# A nanobody against Endonuclease III from Secundilactobacillus oryzae

The surface covered by this nanobody lay in the C-terminal half of the Endonuclease III sequence, where helices and neighboring loops presented a mixture of hydrophobic, polar and charged side chains. All structures and outcomes here were computed by a model, and real binding may differ.

Target sequence: MLGVSNWLKTRNDDLDQFKRLRKADLRKELLTIKGIGNETADYILMYVLDKPTFMVDTYARRLFSMLGTEIPAKYDEFQRLVETNVTLDLDGFREFHALIVEFGKLVKRPVDFEQSFLAGQKLNL

Starting nanobody: EVQLVESGGGVVQPGGSLRLSCVASRITDRLSVRAWYRQTPGNQRDWLATIIIQALLLYADSVKGRFTVSRDNAKNTVYLQMNSLRPEDTALYYCRDKFGNYWGQGTLVTVSS

Modelled complex:
């Protein structure tokens, strides 16, 4: 938290200056901050800096695994796979993240999936 | 309560096209997911396609490349565009939302000479 606060001061706490930068450049800067990993960087990019972003978390890996998707082990590779295969705007990615979390809280085991609204469905990317 | 009404079915020749519509009676958050199924007599319903949110699209292997699901949020409508139709596509077609508890009447598609 202190590191993010210091980072914001580099541009006078002006979020609009950050939002004009490319996502890849912002992400690189965020990842240099002590204590900031992939998930936290992507949360900030999507929810604070208005950058369309697929967040890779345990819920996302579970959902795609249950849909039969071949999932790359590395965070960046899975994120790129999803982002290059979907057409979602900022609001779409935010809603997708919310749906993924909602689904993951209810559906943890294969029997839960077979009772879910996605039963019998599959996704190949 | 949301009601989903399927329409657009009919009789077409092999190789033909049809566009099915799924209209919702009102807007709710459960409409973020819509799915198409079909059923032939004596068989279980087969999943065909799902649209999540604006454009995340899932397709069954049997229809991938021939069927396209899309949505028009202004009309509360999801479409199933069916191309290169084959006799085995003859079925009763259903639309469902995220919570779908009931199978309605559906819309009949017949593919024959």
């Amino acid at each position: 938290m202190l590191g993010v606060s210091n980072w914001l001061k580099t541009r006078n706490d002006d979020l609009d200056q950050f939002k004009r930068l490319r996502k890849a450049d912002l992400r690189k800067e965020l990842l240099t901050i002590k204590g900031i990993g992939n998930e936290t960087a992507d949360y900030i990019l999507m929810y604070v800096l208005d950058k369309p972003t697929f967040m890779v978390d345990t819920y996302a890996r579970r959902l795609f695994s249950m849909l039969g998707t071949e999932i790359p082990a590395k965070y960046d590779e899975f994120q790129r796979l999803v982002e290059t295969n979907v057409t979602l705007d900022l609001d779409g990615f935010r809603e997708f993240h919310a749906l993924i979390v909602e689904f993951g809280k209810l559906v943890k085991r294969p029997v839960d999936f077979e009772q879910s609204f996605l039963a019998g469905q599959k996704l190949n990317l | 309560e949301v009601q989903l009404v399927e329409s657009g079915g009919g009789v077409v020749q092999p190789g033909g096209s049809l566009r099915l519509s799924c209209v919702a009676s009102r807007i709710t958050d459960r409409l973020s997911v819509r799915a198409w199924y079909r059923q032939t007599p004596g068989n279980q319903r087969d999943w065909l396609a799902t649209i999540i949110i604006q454009a995340l699209l899932l397709y069954a292997d049997s229809v991938k490349g021939r069927f396209t699901v899309s949505r028009d949020n202004a009309k509360n409508t999801v479409y199933l565009q069916m191309n290169s139709l084959r006799p085995e596509d003859t079925a009763l077609y259903y639309c469902r939302d995220k919570f779908g508890n009931y199978w309605g009447q559906g819309t009949l598609v017949t593919v024959s000479s």

Residues were numbered sequentially along each chain, without an antibody numbering scheme. The nanobody met the target with its three binding loops (CDR1, CDR2 and CDR3) and part of its framework. Each round made substitutions in the best nanobody so far, called the reference, and compared the variant with it.

## Round 1: arginine in place of Tyr59

Arginine in place of Tyr59, in CDR2, lowered predicted affinity. Both side chains only grazed the target's Lys122, so the contacts did not explain the result, although a positive charge near a lysine may have been unfavorable. The starting design remained the reference.

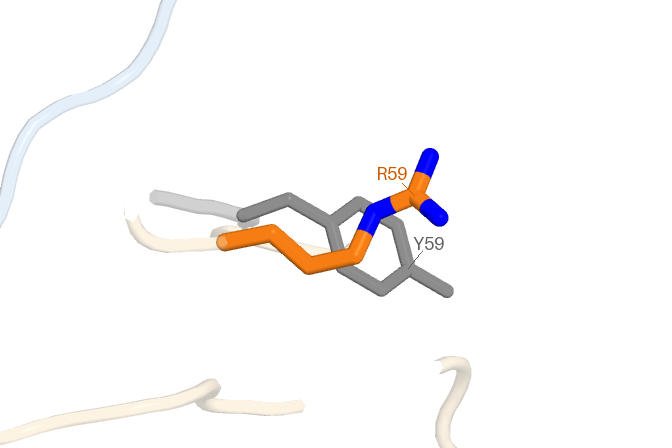
Arginine in place of Tyr59, with the old side chain gray and the new one orange; target residues, blue in these close-ups, are too distant to appear here. Dashes in these pictures mark polar contacts in a single prediction; the text follows the consensus of the predictions, so the two can differ.

## Round 2: arginine in place of Ile53, methionine in place of Lys98

Arginine at 53 with methionine at 98 was predicted to be strongly deleterious, and the model could not place the variant reliably. Ile53 in CDR2 had packed against the target's Glu95, Phe96 and Leu99, while Lys98 in CDR3 had formed a salt bridge with Glu102 and rested on Phe117. One substitution brought charge to a largely hydrophobic patch and the other removed the charge from an ion pair. Either could have been responsible.

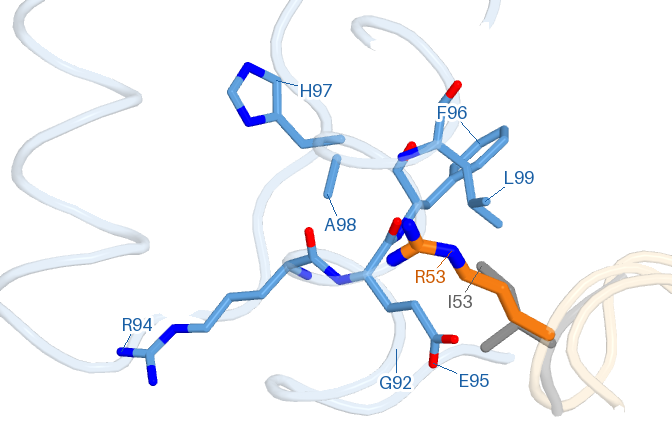
Arginine in place of Ile53, overlaid on the reference pose near the target's Glu95, Phe96 and Leu99.

## Round 3: valine in place of Leu57

With valine in place of Leu57, predicted affinity fell sharply and no dependable binding mode emerged. This CDR2 leucine had only brushed the target's Leu123, too little contact to account for the loss. It may have supported the loop's shape.

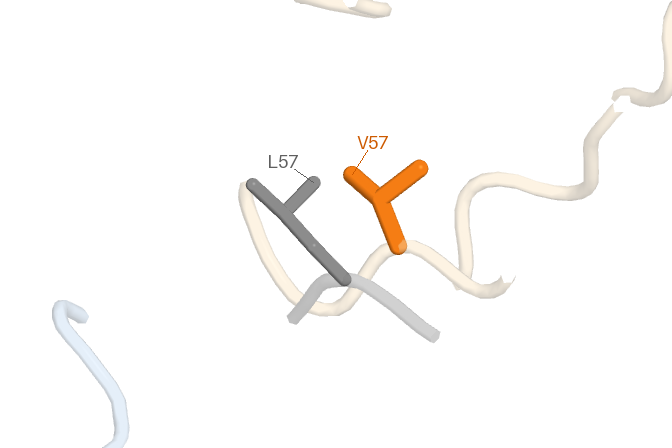
Valine in place of Leu57, with no target residue near enough to draw.

## Round 4: leucine in place of Ala55, valine in place of Leu56

Leucine at 55 and valine at 56 together gave much lower predicted affinity and left the complex uncertain. In CDR2, Ala55 had sat against the target's Thr87, and Leu56 against Val86 and Phe96. A leucine may have been too bulky for the alanine's space, but this round could not separate the two substitutions.

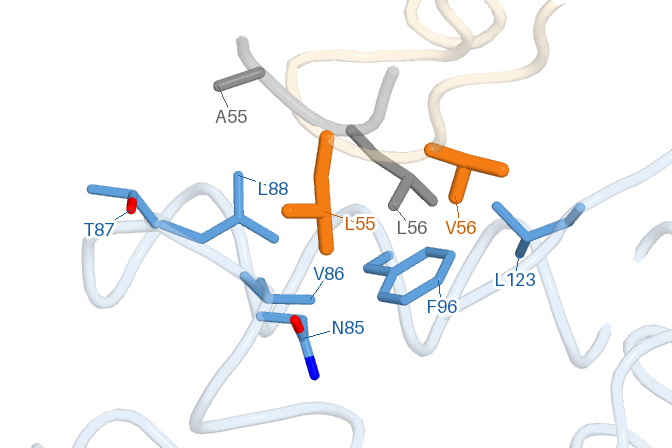
Leucine in place of Ala55 and valine in place of Leu56, near the target's Val86, Thr87 and Phe96.

## Round 5: glutamates in place of Thr50 and Leu58

Glutamates at these two CDR2 positions were predicted to be highly deleterious, with no convincing placement on the target. Thr50 had hydrogen-bonded to the target's Gln121, and Leu58 had packed against Leu67, Lys122 and Leu123. Burying a carboxylate costs it its surrounding water, a penalty that the nearby lysine may not have offset.

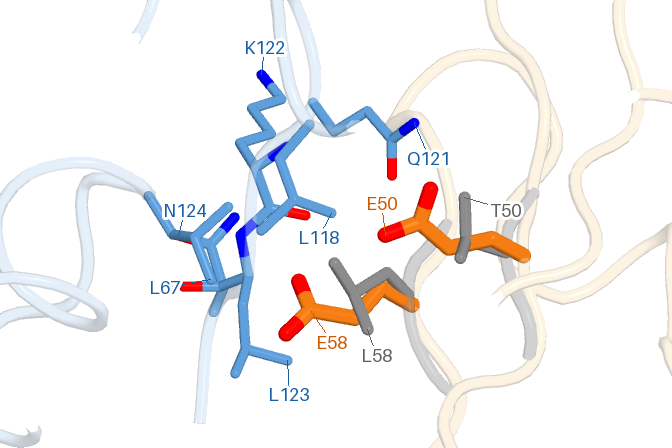
Glutamates in place of Thr50 and Leu58, overlaid on the reference pose near the target's Leu67, Gln121, Lys122 and Leu123.

## Round 6: glycine in place of Ile52

Glycine in place of Ile52 greatly reduced predicted affinity, and the nanobody's position became unclear. The isoleucine had made only glancing contact with the target's Leu99. Glycine has no side chain and frees the backbone, so it may have loosened CDR2.

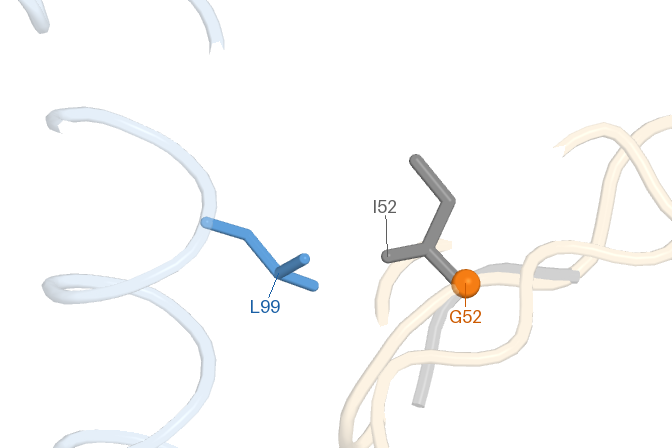
Glycine in place of Ile52, overlaid on the reference pose beside the target's Leu99.

## Round 7: isoleucine in place of Leu56

Isoleucine in place of Leu56 raised predicted affinity. It kept the leucine's contacts with the target's Val86 and Phe96 and added Leu88, although the binder's Ala55 lost its packing on Thr87. Isoleucine is the same size as leucine but branches closer to the backbone, at the beta carbon, which apparently suited this hydrophobic cluster. The variant became the reference.

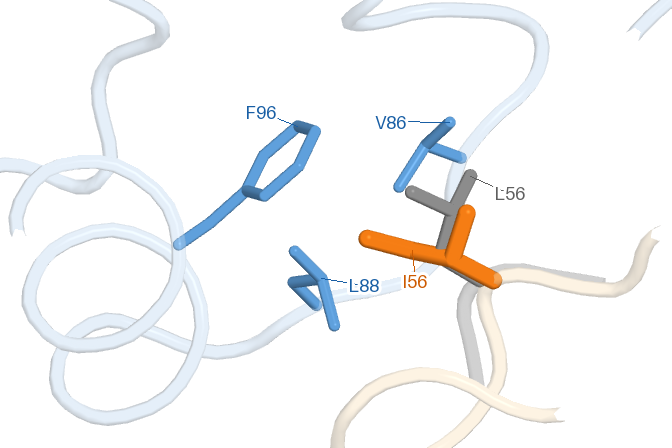
Isoleucine in place of Leu56, among the target's Val86, Leu88 and Phe96.

## Round 8: leucine in place of Ser32

Predicted affinity was far lower with leucine in place of Ser32, in CDR1. Both residues only skimmed the target's Glu95, but the salt bridge between the binder's Lys98 and the target's Glu102 disappeared. The larger side chain may have disturbed the arrangement of neighboring loops.

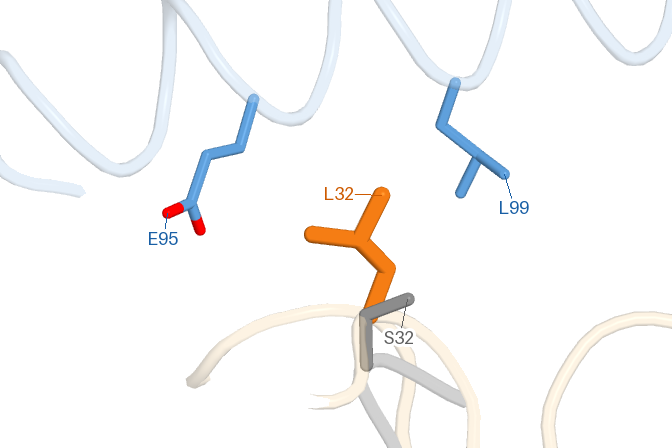
Leucine in place of Ser32, near the target's Glu95 and Leu99.

## Round 9: valine in place of Ile56, arginine in place of Lys98

Valine at 56 with arginine at 98 was predicted to be beneficial. Valine, also beta-branched, held the same contacts with the target's Val86, Leu88 and Phe96. Arginine preserved the salt bridge to Glu102 and packed on Phe117, whereas the reference's lysine had packed on Leu99. The binder's framework Trp47 also gained contact with the target's Lys122.

Arginine's flat, charged tip can pair with a carboxylate while lying against an aromatic ring, which may have helped, but neither substitution could be credited alone. Both entered the reference. In hindsight, valine's acceptance here cast suspicion on Leu55 in round 4.

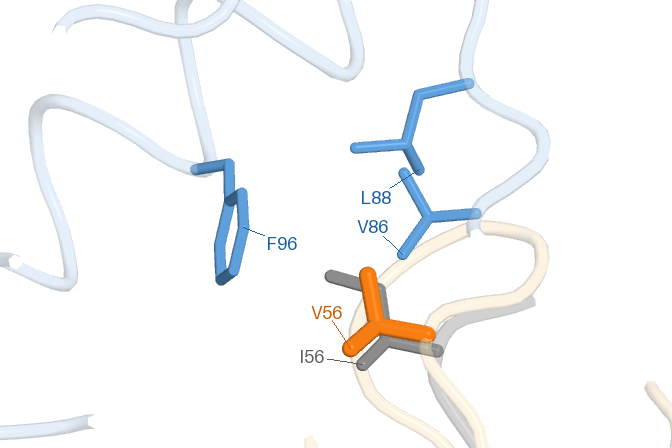
Valine in place of Ile56, among the target's Val86, Leu88 and Phe96.

## Round 10: phenylalanine in place of Ile53

Phenylalanine in place of Ile53 caused a steep drop in predicted affinity, and the model settled on no clear complex. In the reference, the isoleucine had nestled against the target's Leu88, Glu95 and Phe96. Hydrophobicity alone was evidently insufficient. The rigid ring, like the long arginine earlier, may have been too large for the site.

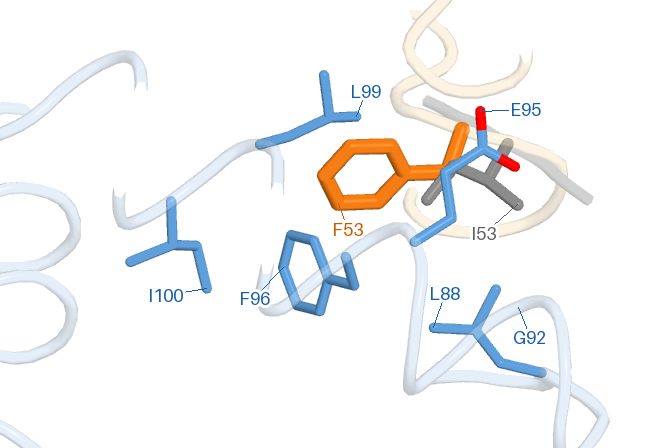
Phenylalanine in place of Ile53, overlaid on the reference pose near the target's Leu88, Glu95 and Phe96.

## Round 11: tyrosine in place of Ser32, leucine in place of Asp97

Tyrosine at 32 and leucine at 97 were jointly predicted to be very deleterious, leaving the binding mode unresolved. Ser32 had lain at the edge of the target's Glu95, and Asp97 in CDR3 had made no consistent target contact. Extra bulk at 32 again seemed unwelcome, though removing the aspartate could also have mattered.

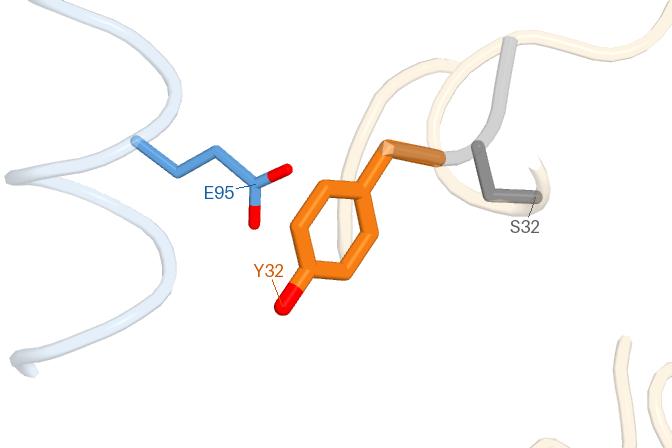
Tyrosine in place of Ser32, overlaid on the reference pose beside the target's Glu95.

## Round 12: tryptophan in place of Leu58

Tryptophan in place of Leu58 gave far lower predicted affinity and no trustworthy pose. The leucine had fitted against the target's Leu67, Lys122 and Leu123. With the earlier glutamate result, this suggested a need for a medium-sized nonpolar side chain.

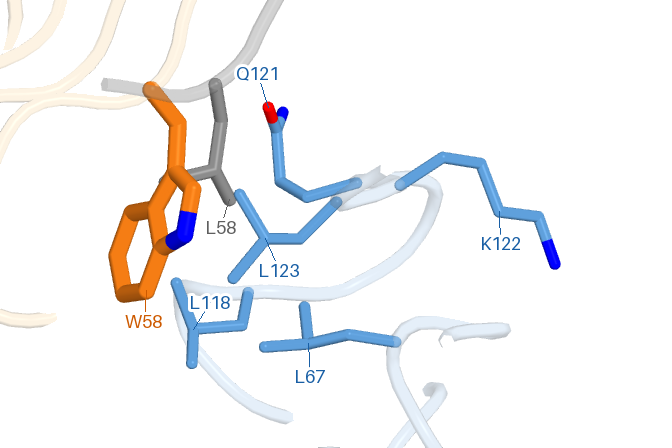
Tryptophan in place of Leu58, near the target's Leu67, Lys122 and Leu123.

## Round 13: tyrosine in place of Leu31, leucine in place of Thr50

Predicted affinity fell heavily with tyrosine at 31 and leucine at 50, and the variant could not be positioned with confidence. Leu31 in CDR1 had packed on the target's Glu95, and Thr50 had hydrogen-bonded to Gln121. Leucine's side chain cannot make that bond and tyrosine added bulk, so either might have hurt.

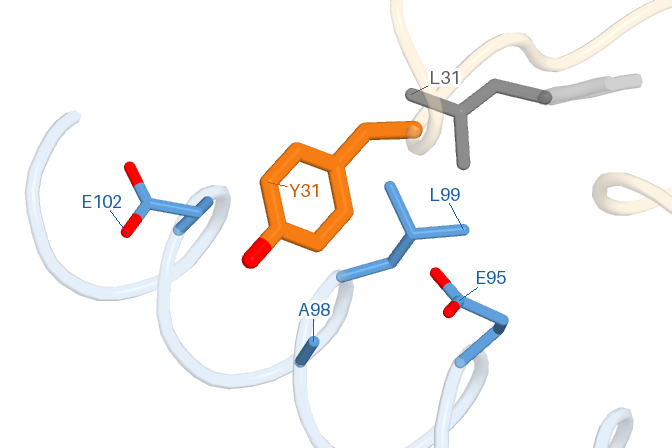
Tyrosine in place of Leu31, near the target's Glu95, Ala98, Leu99 and Glu102.

## Round 14: leucine in place of Val56

Leucine in place of Val56, restoring the starting residue, was predicted to be deleterious. It still packed on the target's Val86 and Phe96 but lost Leu88, and the binder's Trp47 lost its packing on Lys122. This mirrored round 7 and supported the inference that beta branching suited the site.

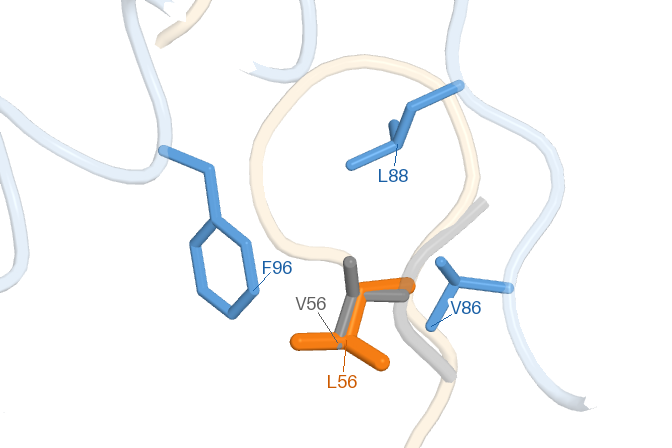
Leucine in place of Val56, among the target's Val86, Leu88 and Phe96.

## Round 15: asparagine in place of Thr50

Asparagine in place of Thr50 made predicted affinity much lower, with no well-defined complex. Asparagine can form hydrogen bonds, yet it was no stand-in for the threonine that had bonded to the target's Gln121. Every replacement tried here was larger, so threonine's compact shape and hydroxyl position probably both counted.

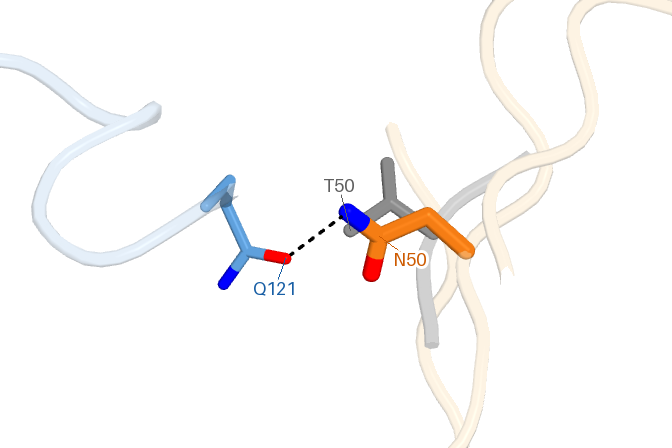
Asparagine in place of Thr50, beside the target's Gln121.

## Round 16: tyrosine in place of Leu57, leucine in place of Arg98

Tyrosine at 57 combined with leucine at 98 lowered predicted affinity. Tyr57, like the leucine before it, made only marginal contact with the target's Leu123. Leu98 still packed on Phe117 but could not form the salt bridge to Glu102.

Other contacts shifted too. The binder's Val33 traded the target's Phe117 for Leu99, while the binder's Leu31 and Phe99 gained packing on the target's Ala98 and Phe117, respectively. In the framework, Tyr37 lost its hydrogen bond to the target's Gln121, and Trp47 its packing on Lys122. The new packing apparently did not repay these losses.

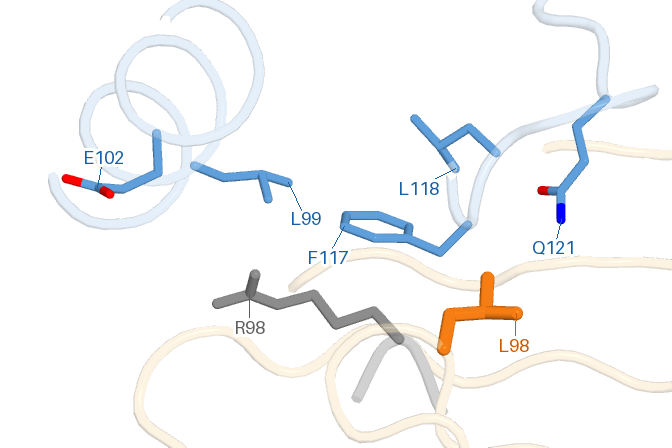
Leucine in place of Arg98, near the target's Leu99, Glu102 and Phe117.

## Round 17: lysine in place of Arg96

Lysine in place of the binder's Arg96 was predicted to be severely deleterious, despite keeping the charge. Neither residue at this CDR3 position touched the target consistently. In CDR2, however, Gln54 lost its packing on the target's Leu88 and its hydrogen bond to Asp89, and Val56 lost contact with Val86. The arginine may have helped set the nanobody's shape or angle of approach.

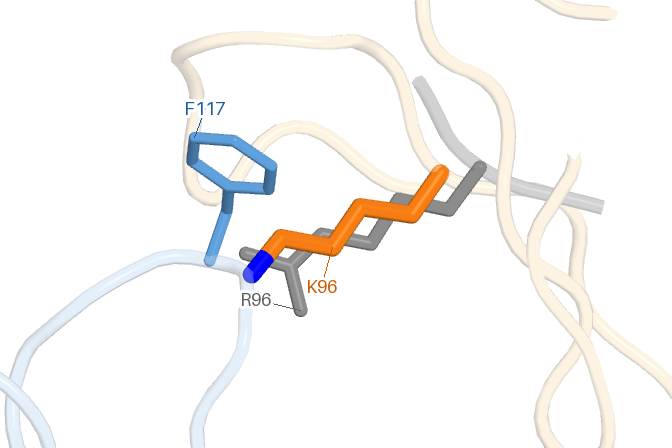
Lysine in place of the binder's Arg96, near the target's Phe117.

## Round 18: tyrosine in place of Arg98

Tyrosine in place of Arg98 resulted in lower predicted affinity. Its ring packed on the target's Phe117, but the salt bridge to Glu102 was gone, as was the contact between the binder's Trp47 and the target's Lys122. Like round 16, this suggested that packing at 98 could not replace a positive charge.

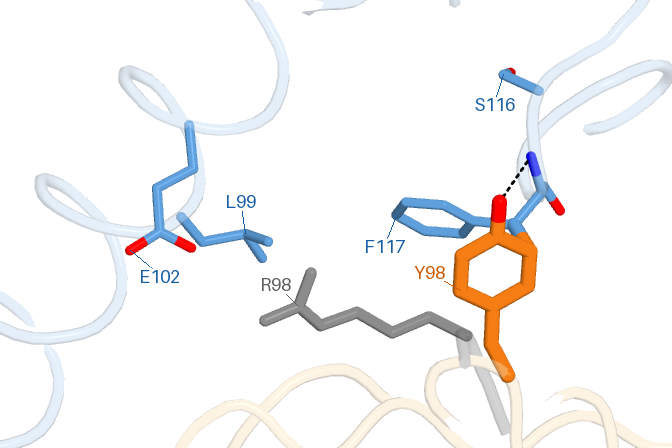
Tyrosine in place of Arg98, near the target's Leu99, Glu102 and Phe117.

## The final design

The best design was the one from round 9, with valine in place of Leu56 and arginine in place of Lys98. Its predicted affinity was higher than the starting nanobody's, and its interface was modelled with confidence.

Final nanobody: EVQLVESGGGVVQPGGSLRLSCVASRITDRLSVRAWYRQTPGNQRDWLATIIIQAVLLYADSVKGRFTVSRDNAKNTVYLQMNSLRPEDTALYYCRDRFGNYWGQGTLVTVSS

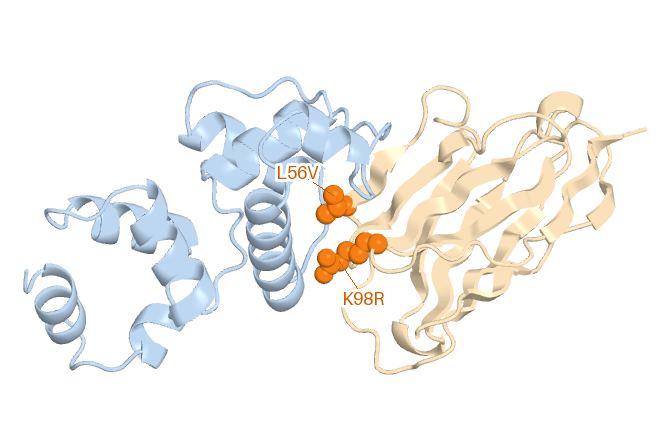
The final complex, with the target pale blue, the nanobody pale orange and the side chains that differ from the start as orange spheres.

## What this target wanted from a binder

The predictions favored closely fitting aliphatic side chains in CDR2: beta-branched valine or isoleucine at 56 against the target's Val86, Leu88 and Phe96, Ile53 against Leu88, Glu95 and Phe96, and Leu58 against Leu67, Lys122 and Leu123. At 98 they favored a positive charge paired with the target's Glu102, with arginine also packing on Phe117.

Polar contacts completed the modelled interface. The binder's Thr50, Tyr37 and Trp47 hydrogen-bonded to the target's Gln121, Gln54 bonded to Asp89, and Asp61 formed a salt bridge with Lys122. Of these binder positions, only 50 was varied, and threonine was preferred.

The predictions argued against extra bulk at binder positions 32, 50, 53 and 58, against an uncharged residue at 98 and, less certainly, against charge at 53 or 58 and bulk at 55. They also favored keeping Ile52, Leu57, Tyr59 and Arg96, whose replacement lowered predicted affinity even though they had little direct contact with the target when tested.